# Minibinder design against NADH-quinone oxidoreductase subunit C

The target was NADH-quinone oxidoreductase subunit C from Sphingobacteriaceae, possibly a single domain of it.

Target sequence: MELMPIKNPVYVDLWEQIQQQFPSVVSAQEDDYGMLTLYTSKEQIIAVLRFLKKDKHWQFIHLTDITAVHYPLELLPFTVVYHLQSLVLNLRIRLKVAIGGEPPEIPSATTLWPGANWMERETYDFFGIQFLGHPDLRRILNMDELEAFPMRKEYPLEDPNRVDKKDLYFGR

Starting binder sequence: HYEYLYKKYSGYLVKYYDELVKENPNLDKEEAFSLANFLILRAEIFYPYDKDQAKFLIEKAIEVLERINS

Backbone model:
């Protein structure tokens, strides 16, 4: 992933603090729409999320989404995506974690947000990503109807030479 | 286009959320609030693409919350 410069001064400050707390694993990018994305590992994600939620200044107390993307040709073919909001600062950020393995595994965020339960179950049902420590991780729909995980792809959806430069962003 | 992908799988998504609510009939108050909030967040995501799906999800969130008062 090519790093783009962070332009928003508030995000520069956040990024500097993240680098101090987590020096070995995190990179960052600000997209064309002004949203900061932090990239980290499955080993660091819970610690990074805890910092973002618990820090008295940043207060990213609202987890708005957990989802995933499947890139079947990549070495780490699943990317788990977290969306957080700081209401006090009126900021929204993303975190992305590339994972692999058979099955793909990542620690559950339910210790930080009980509501992560439902988002993680959805992601498990759609992608087969196992959330370690989740209190009740099971399929909702019958395995026979979903012999494969329905959001997994064998190949990229479209020709990679198409004009799409960015991943689709969600909402506004 | 992830918009196209979500529309392509909308029938599966309707069934998924309906079954999720049916499989969780006895939630405590905190769990019920968290499930209802999740359904509302999904309704916000679907609203630009499928207003009927968003309405369905809101109705399911209300159903979950009404169970707390039983």
């Amino acid at each position: 992933m090519e790093l783009m410069p962070i332009k928003n001064p508030v995000y520069v400050d956040l990024w500097e603090q993240i680098q101090q707390q987590f020096p070995s694993v995190v990179s960052a990018q600000e997209d064309d729409y002004g949203m900061l994305t932090l990239y980290t590992s499955k080993e660091q994600i819970i610690a990074v999320l805890r910092f973002l939620k618990k820090d008295k200044h940043w207060q990213f107390i609202h987890l708005t989404d957990i989802t995933a993307v499947h890139y079947p040709l990549e070495l780490l073919p699943f990317t788990v995506v977290y969306h957080l909001q700081s209401l006090v600062l009126n900021l929204r950020i993303r975190l992305k974690v590339a994972i692999g393995g058979e099955p793909p595994e990542i620690p559950s965020a339910t210790t930080l947000w009980p509501g992560a339960n439902w988002m993680e179950r959805e992601t498990y049902d759609f992608f087969g990503i196992q959330f370690l420590g989740h209190p009740d991780l099971r399929r909702i729909l019958n395995m026979d109807e979903l012999e494969a995980f329905p959001m997994r792809k064998e190949y990229p959806l479209e020709d990679p030479n198409r004009v799409d430069k960015k991943d689709l962003y969600f909402g506004r | 286009h992830y918009e196209y992908l979500y529309k392509k799988y909308s029938g599966y998504l309707v069934k998924y959320y309906d079954e999720l609510v049916k499989e969780n009939p006895n939630l405590d108050k905190e769990e019920a609030f968290s499930l209802a909030n999740f359904l509302i967040l999904r309704a916000e995501i679907f609203y630009p693409y499928d207003k009927d799906q968003a309405k369905f999800l809101i109705e399911k969130a209300i159903e979950v919350l009404e169970r707390i008062n039983s």

All structures and outcomes described here are computational predictions, and none has been checked by experiment.

## 1. R42P

R42P was far inferior to the starting design by the score. In the binder's second helix, R42 had formed salt bridges with target D65 and E122, and with proline there the complex could not be placed with confidence. Proline removes the positive charge and also disrupts helical hydrogen bonding, so either effect could have been responsible. The starting sequence remained the working design.

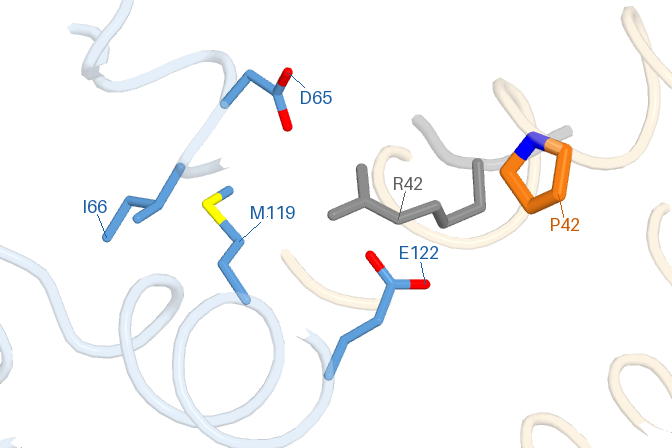
R42P near target D65, I66, M119 and E122, with the old side chain in gray, the new one in orange and target residues in blue. Only one of the repeated predictions is pictured each time, with dashes for its possible hydrogen bonds; a bond that most other predictions lack is treated as absent in the text.

## 2. Y16N/N24D

By the score, Y16N/N24D was inferior to the working design. Y16, in the binder's first helix, had hydrogen-bonded to the backbone of target E122 and rested against E122, D125, F126, I140 and L141. Binder loop residue N24 had touched target W118. Neither replacement kept a consistent contact, and the binder adopted a different pose. Losing the large ring was a plausible cause, but the substitutions were not separated.

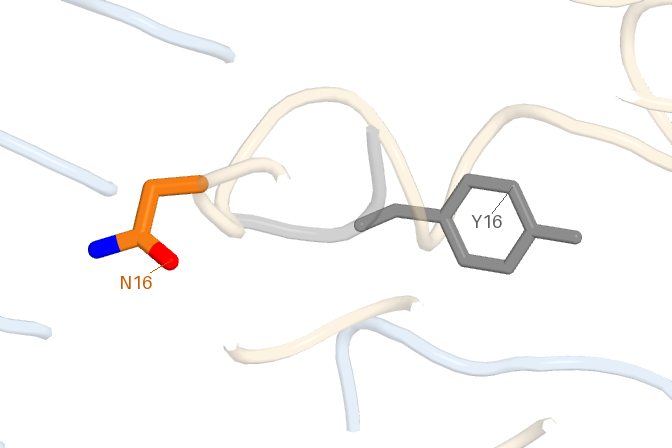
Y16N, with the old binder overlaid on the new pose and no target residue close enough to draw.

## 3. Y16F

Y16F scored about level with the working design, which was retained. Without the hydroxyl, the hydrogen bond to target E122 disappeared. The pose moved somewhat and contact with target F126 lapsed, but the ring still lay against E122, D125, I140 and L141. This suggested that filling the site mattered more than the hydrogen bond.

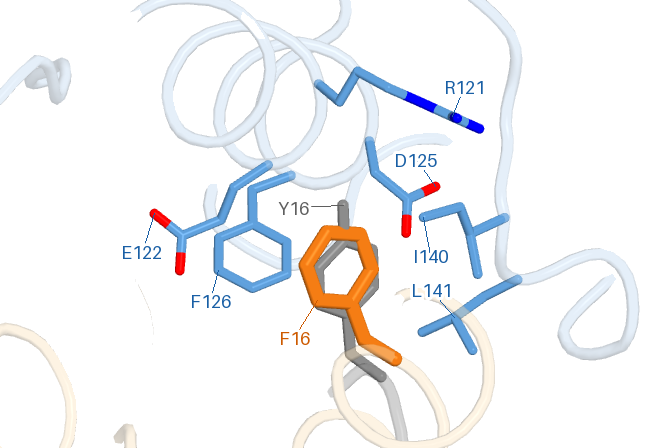
Y16F among target R121, E122, D125, F126, I140 and L141.

## 4. Y16K

The Y16K variant proved inferior by the score. Of tyrosine's target partners, lysine kept only L141, and the binder settled in a different pose. Although acidic E122 and D125 bordered the site, lysine paired with neither. A charged tip probably suited the nonpolar surface of F126, I140 and L141 poorly.

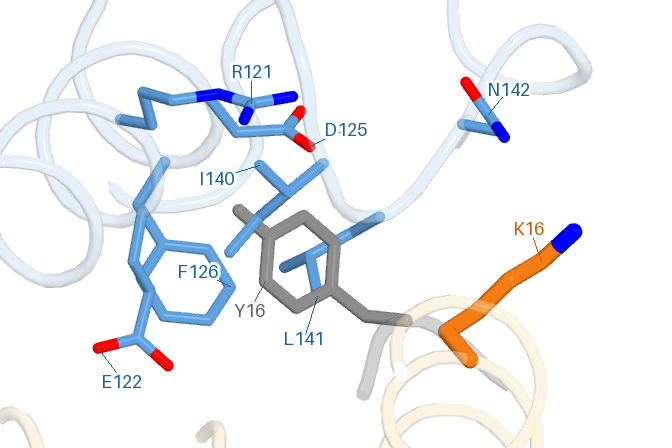
Y16K near target E122, D125, F126, I140, L141 and N142.

## 5. R42N

With R42N, the variant was far inferior by the score, and no reliable binding arrangement emerged. Asparagine is short and neutral, so it could not reproduce arginine's salt bridges to target D65 and E122. Since a much less disruptive residue than proline also fared badly, the loss of arginine's reach and charge was the likely common cause.

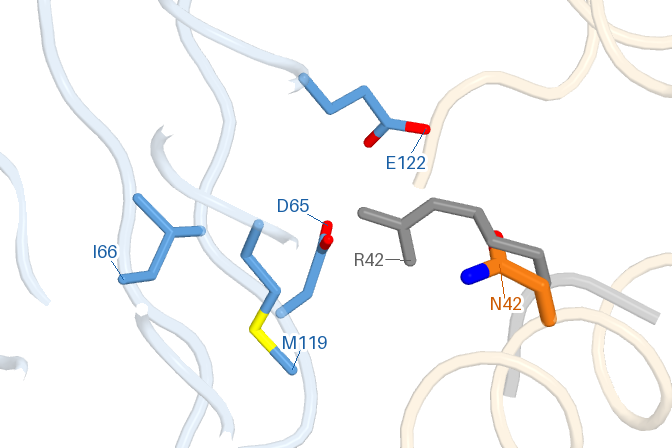
R42N near target D65, I66, M119 and E122.

## 6. L5E/E23D

L5E/E23D was superior by the score and became the working design. Both positions lay in the binder's first helix. L5 had only grazed target L157, and E5 made similarly faint contact with target R162 and K166. Binder E23 had formed a salt bridge with target R138, while the shorter D23 paired with R121 as well.

The pose adjusted, bringing binder I45 against target Y169. Better charge pairing or removal of a largely unused leucine might have helped, but this comparison could not apportion the gain.

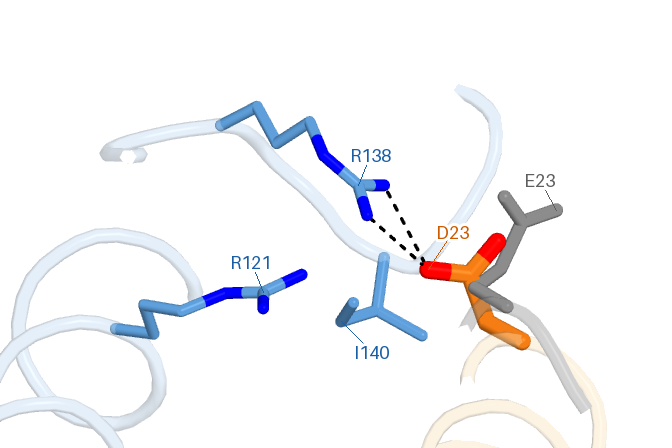
E23D beside target R121, R138 and I140.

## 7. E5P/L20I

The score rated E5P/L20I inferior to the new working design. P5 touched target M151 in place of glutamate's faint contacts. Binder L20 had spanned target W118 and I140, whereas I20 reached only W118. As the pose moved, binder Y9 exchanged target M151 for L146, binder Y12 lost P150, and binder Y16 lost F126. Either proline in the helix or isoleucine's different branching could have unsettled this face.

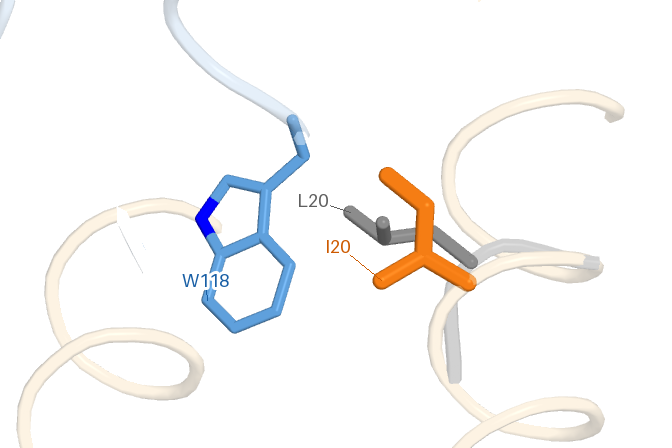
L20I beside target W118, with the old binder overlaid on the new pose.

## 8. Y16M

Y16M left the score essentially unchanged and was not adopted. Methionine lacked tyrosine's hydrogen bond and its contact with target D125, but still lay against E122, F126, I140 and L141. Elsewhere, binder I45 parted from target Y169. Together with the phenylalanine and lysine results, this implied that position 16 needed a sizeable, mostly nonpolar side chain, though not necessarily a ring.

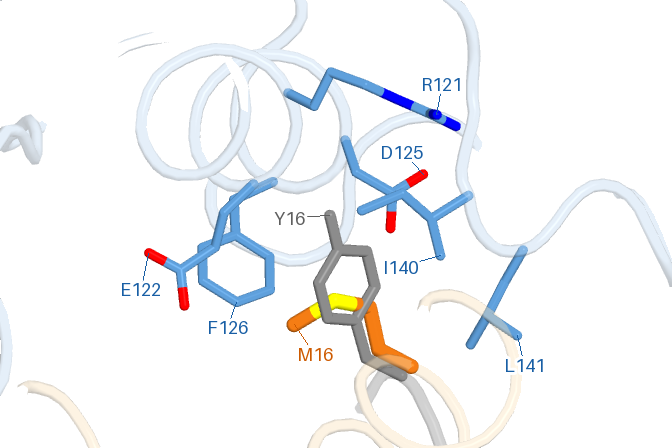
Y16M among target R121, E122, D125, F126, I140 and L141.

## 9. E5F/S34E

E5F/S34E came out inferior by the score. F5 gained contact with target M151 and E154. In the binder's second helix, S34 had hydrogen-bonded to target W118, while the larger E34 leaned against G115 instead.

The pose changed slightly, and the hydrogen bond to target D125 passed from binder Y12 to Y16. Binder D23 gained target I140, binder L41 moved from T64 to D65, and binder R42 lost its hydrogen bond to the backbone of I66. Glutamate may have been too large for serine's place, although neither substitution was tested alone.

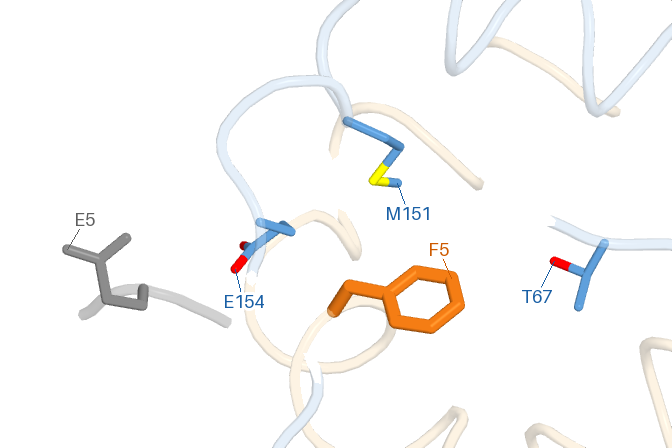
E5F near target T67, M151 and E154, with the old binder overlaid on the new pose.

## 10. E5K

E5K was comparable to the working design by the score, so E5 stayed. Lysine made no lasting contact where glutamate had brushed target R162 and K166, and binder I45 lost target Y169. Tolerance of a charge reversal argued that attraction to those basic residues contributed little.

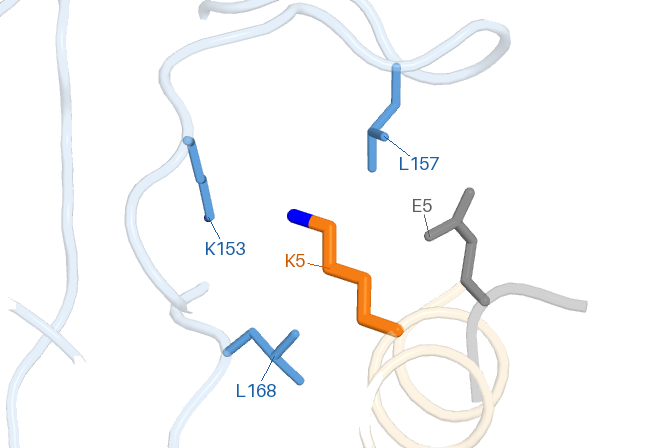
E5K near target K153, L157 and L168, with the old binder overlaid on the new pose.

## 11. D23E

Reverting position 23 with D23E made no clear difference to the score, and D23 was kept. Glutamate retained the salt bridge with target R138 but not the one with R121. Either acid seemed adequate, so the R121 pairing was unlikely to explain the gain in variant 6 by itself.

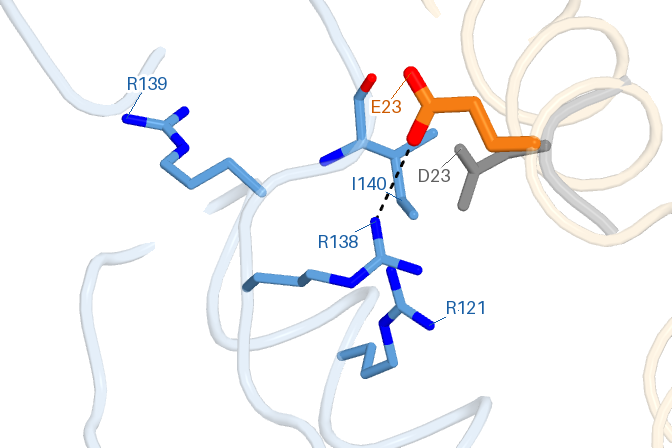
D23E beside target R121, R138, R139 and I140.

## 12. Y6W

Y6W was neither superior nor inferior by the score and was not carried forward. Binder Y6, early in the first helix, had touched target F170 in the starting design but had no persistent partner in the working design. Tryptophan found none either, so its larger ring apparently added nothing to the interface.

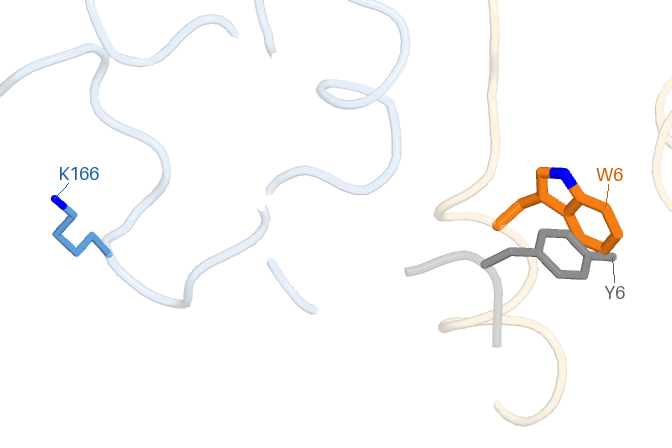
Y6W near target K166.

## 13. F38Q

F38Q was far inferior by the score. From the binder's second helix, F38 had nestled against target W118, M119 and E122, and glutamine kept only M119. The binder moved, losing the hydrogen bonds from its S34 to target W118 and from its R42 to the I66 backbone, while its L41 slid from T64 to D65. A polar amide was probably a poor replacement for a ring that covered nonpolar surface and helped seat the helix.

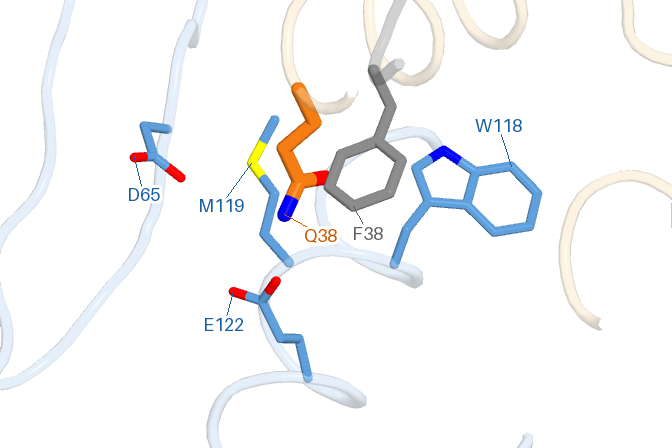
F38Q among target D65, W118, M119 and E122.

## 14. F38L

The score placed F38L as inferior to the working design, though less severely than F38Q. Leucine held target W118 but lost M119 and E122. Binder L41 again traded T64 for D65, and binder R42 lost its bond to I66. New contacts, from binder D23 to target I140 and from the binder's E31 backbone to W118, did not compensate. Nonpolar character seemed to help, but the site appeared to prefer phenylalanine's broad ring.

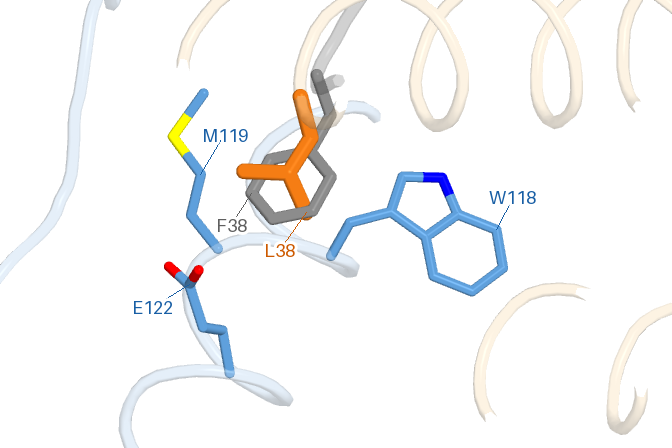
F38L among target W118, M119 and E122.

## 15. Y6L/L13I

Y6L/L13I roughly tied with the working design by the score and was set aside. In the binder's first helix, L6 reached target K165, where Y6 had lacked a stable partner. L13 had touched target F126, M151 and F170, but I13 kept only M151. Binder D23 also gained target I140, and binder Y49 gained Y169. These gains may have offset the losses, or the contacts involved may all have been minor.

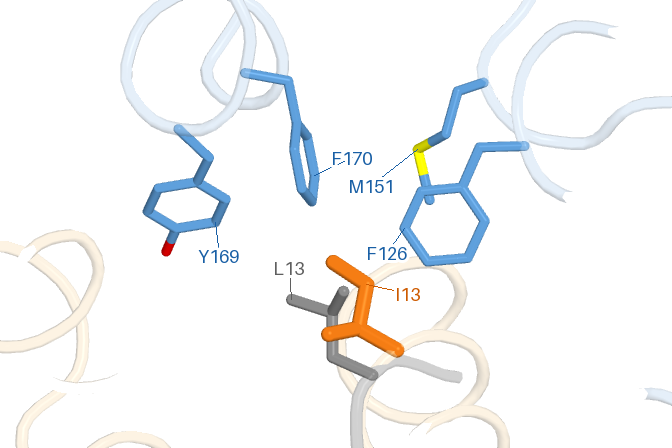
L13I near target F126, M151, Y169 and F170.

## 16. Q53L

The Q53L variant was superior by the score and became the working design. Position 53 lay in the binder's third helix, where neither glutamine nor leucine consistently touched the target. The pose shifted a little, and binder I45 lost target Y169, so the contacts did not explain the gain. Leucine favors helices and might have stabilized the binder's own fold.

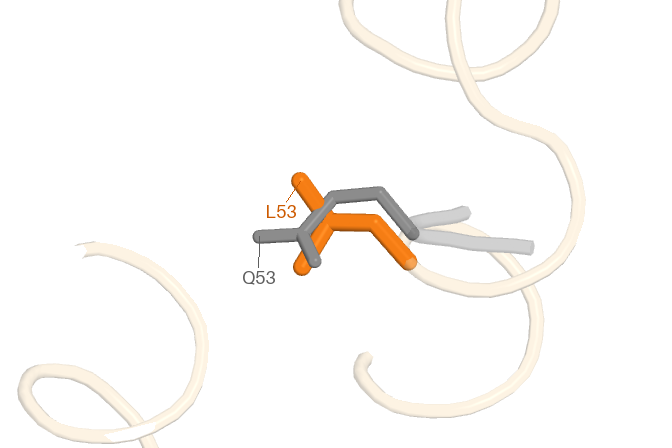
Q53L, with no target residue close enough to draw.

## 17. L35V

By the score, L35V was far inferior to the working design. Like leucine, valine at this position in the binder's second helix touched target W118. The pose moved, binder Y2 met target R162, and the hydrogen bond to target D125 switched from binder Y12 to Y16. These changes did not readily account for so large a drop. Valine is shorter and less suited to helices, and may have fitted less snugly against W118 or within the binder.

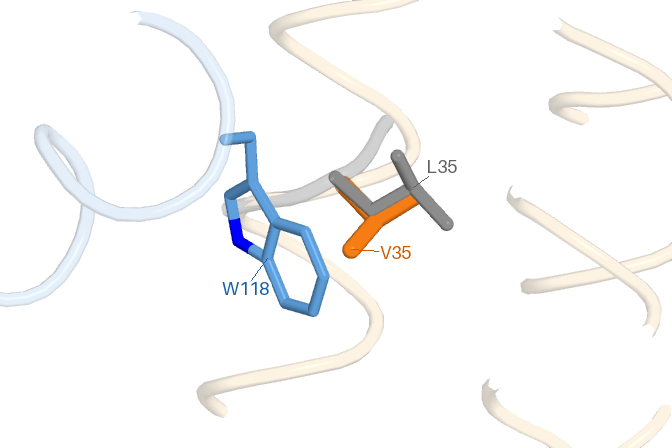
L35V beside target W118.

## What the target wants from a binder

The best design overall was variant 16, carrying L5E/E23D/Q53L. It was far superior to the starting design by the score, and its interface was predicted with confidence.

Final binder sequence: HYEYEYKKYSGYLVKYYDELVKDNPNLDKEEAFSLANFLILRAEIFYPYDKDLAKFLIEKAIEVLERINS

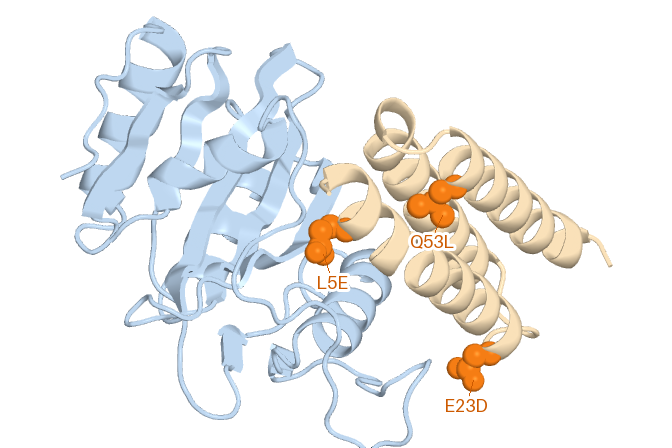
The final complex, with the target in pale blue, the binder in pale orange and the side chains changed by L5E/E23D/Q53L as orange spheres.

The predictions favored a binder that covered two neighboring nonpolar patches and paired with the charges beside them. Around target W118 and M119, they favored phenylalanine at binder position 38 and leucine at 35. Binder L20, N24, L27 and the hydrogen-bonding S34 also surrounded W118, although their individual importance was not isolated.

Over target F126, I140 and L141, binder position 16 needed a large, mostly nonpolar side chain, with tyrosine, phenylalanine and methionine faring alike. Binder Y12 and L13 extended that coverage, and Y17 hydrogen-bonded to target E122.

Among charged residues, the predictions strongly favored arginine at binder position 42, facing target D65 and E122. Either acid served at position 23, opposite target R138. Positions 5 and 6 appeared peripheral, while leucine at 53 was favored despite lying away from the interface.

The results argued against proline or asparagine at 42, lysine at 16, smaller or polar residues at 38, and valine at 35. Asparagine at 16, aspartate at 24, isoleucine at 20, glutamate at 34, and proline or phenylalanine at 5 also warranted caution, though each appeared only in an inferior double variant.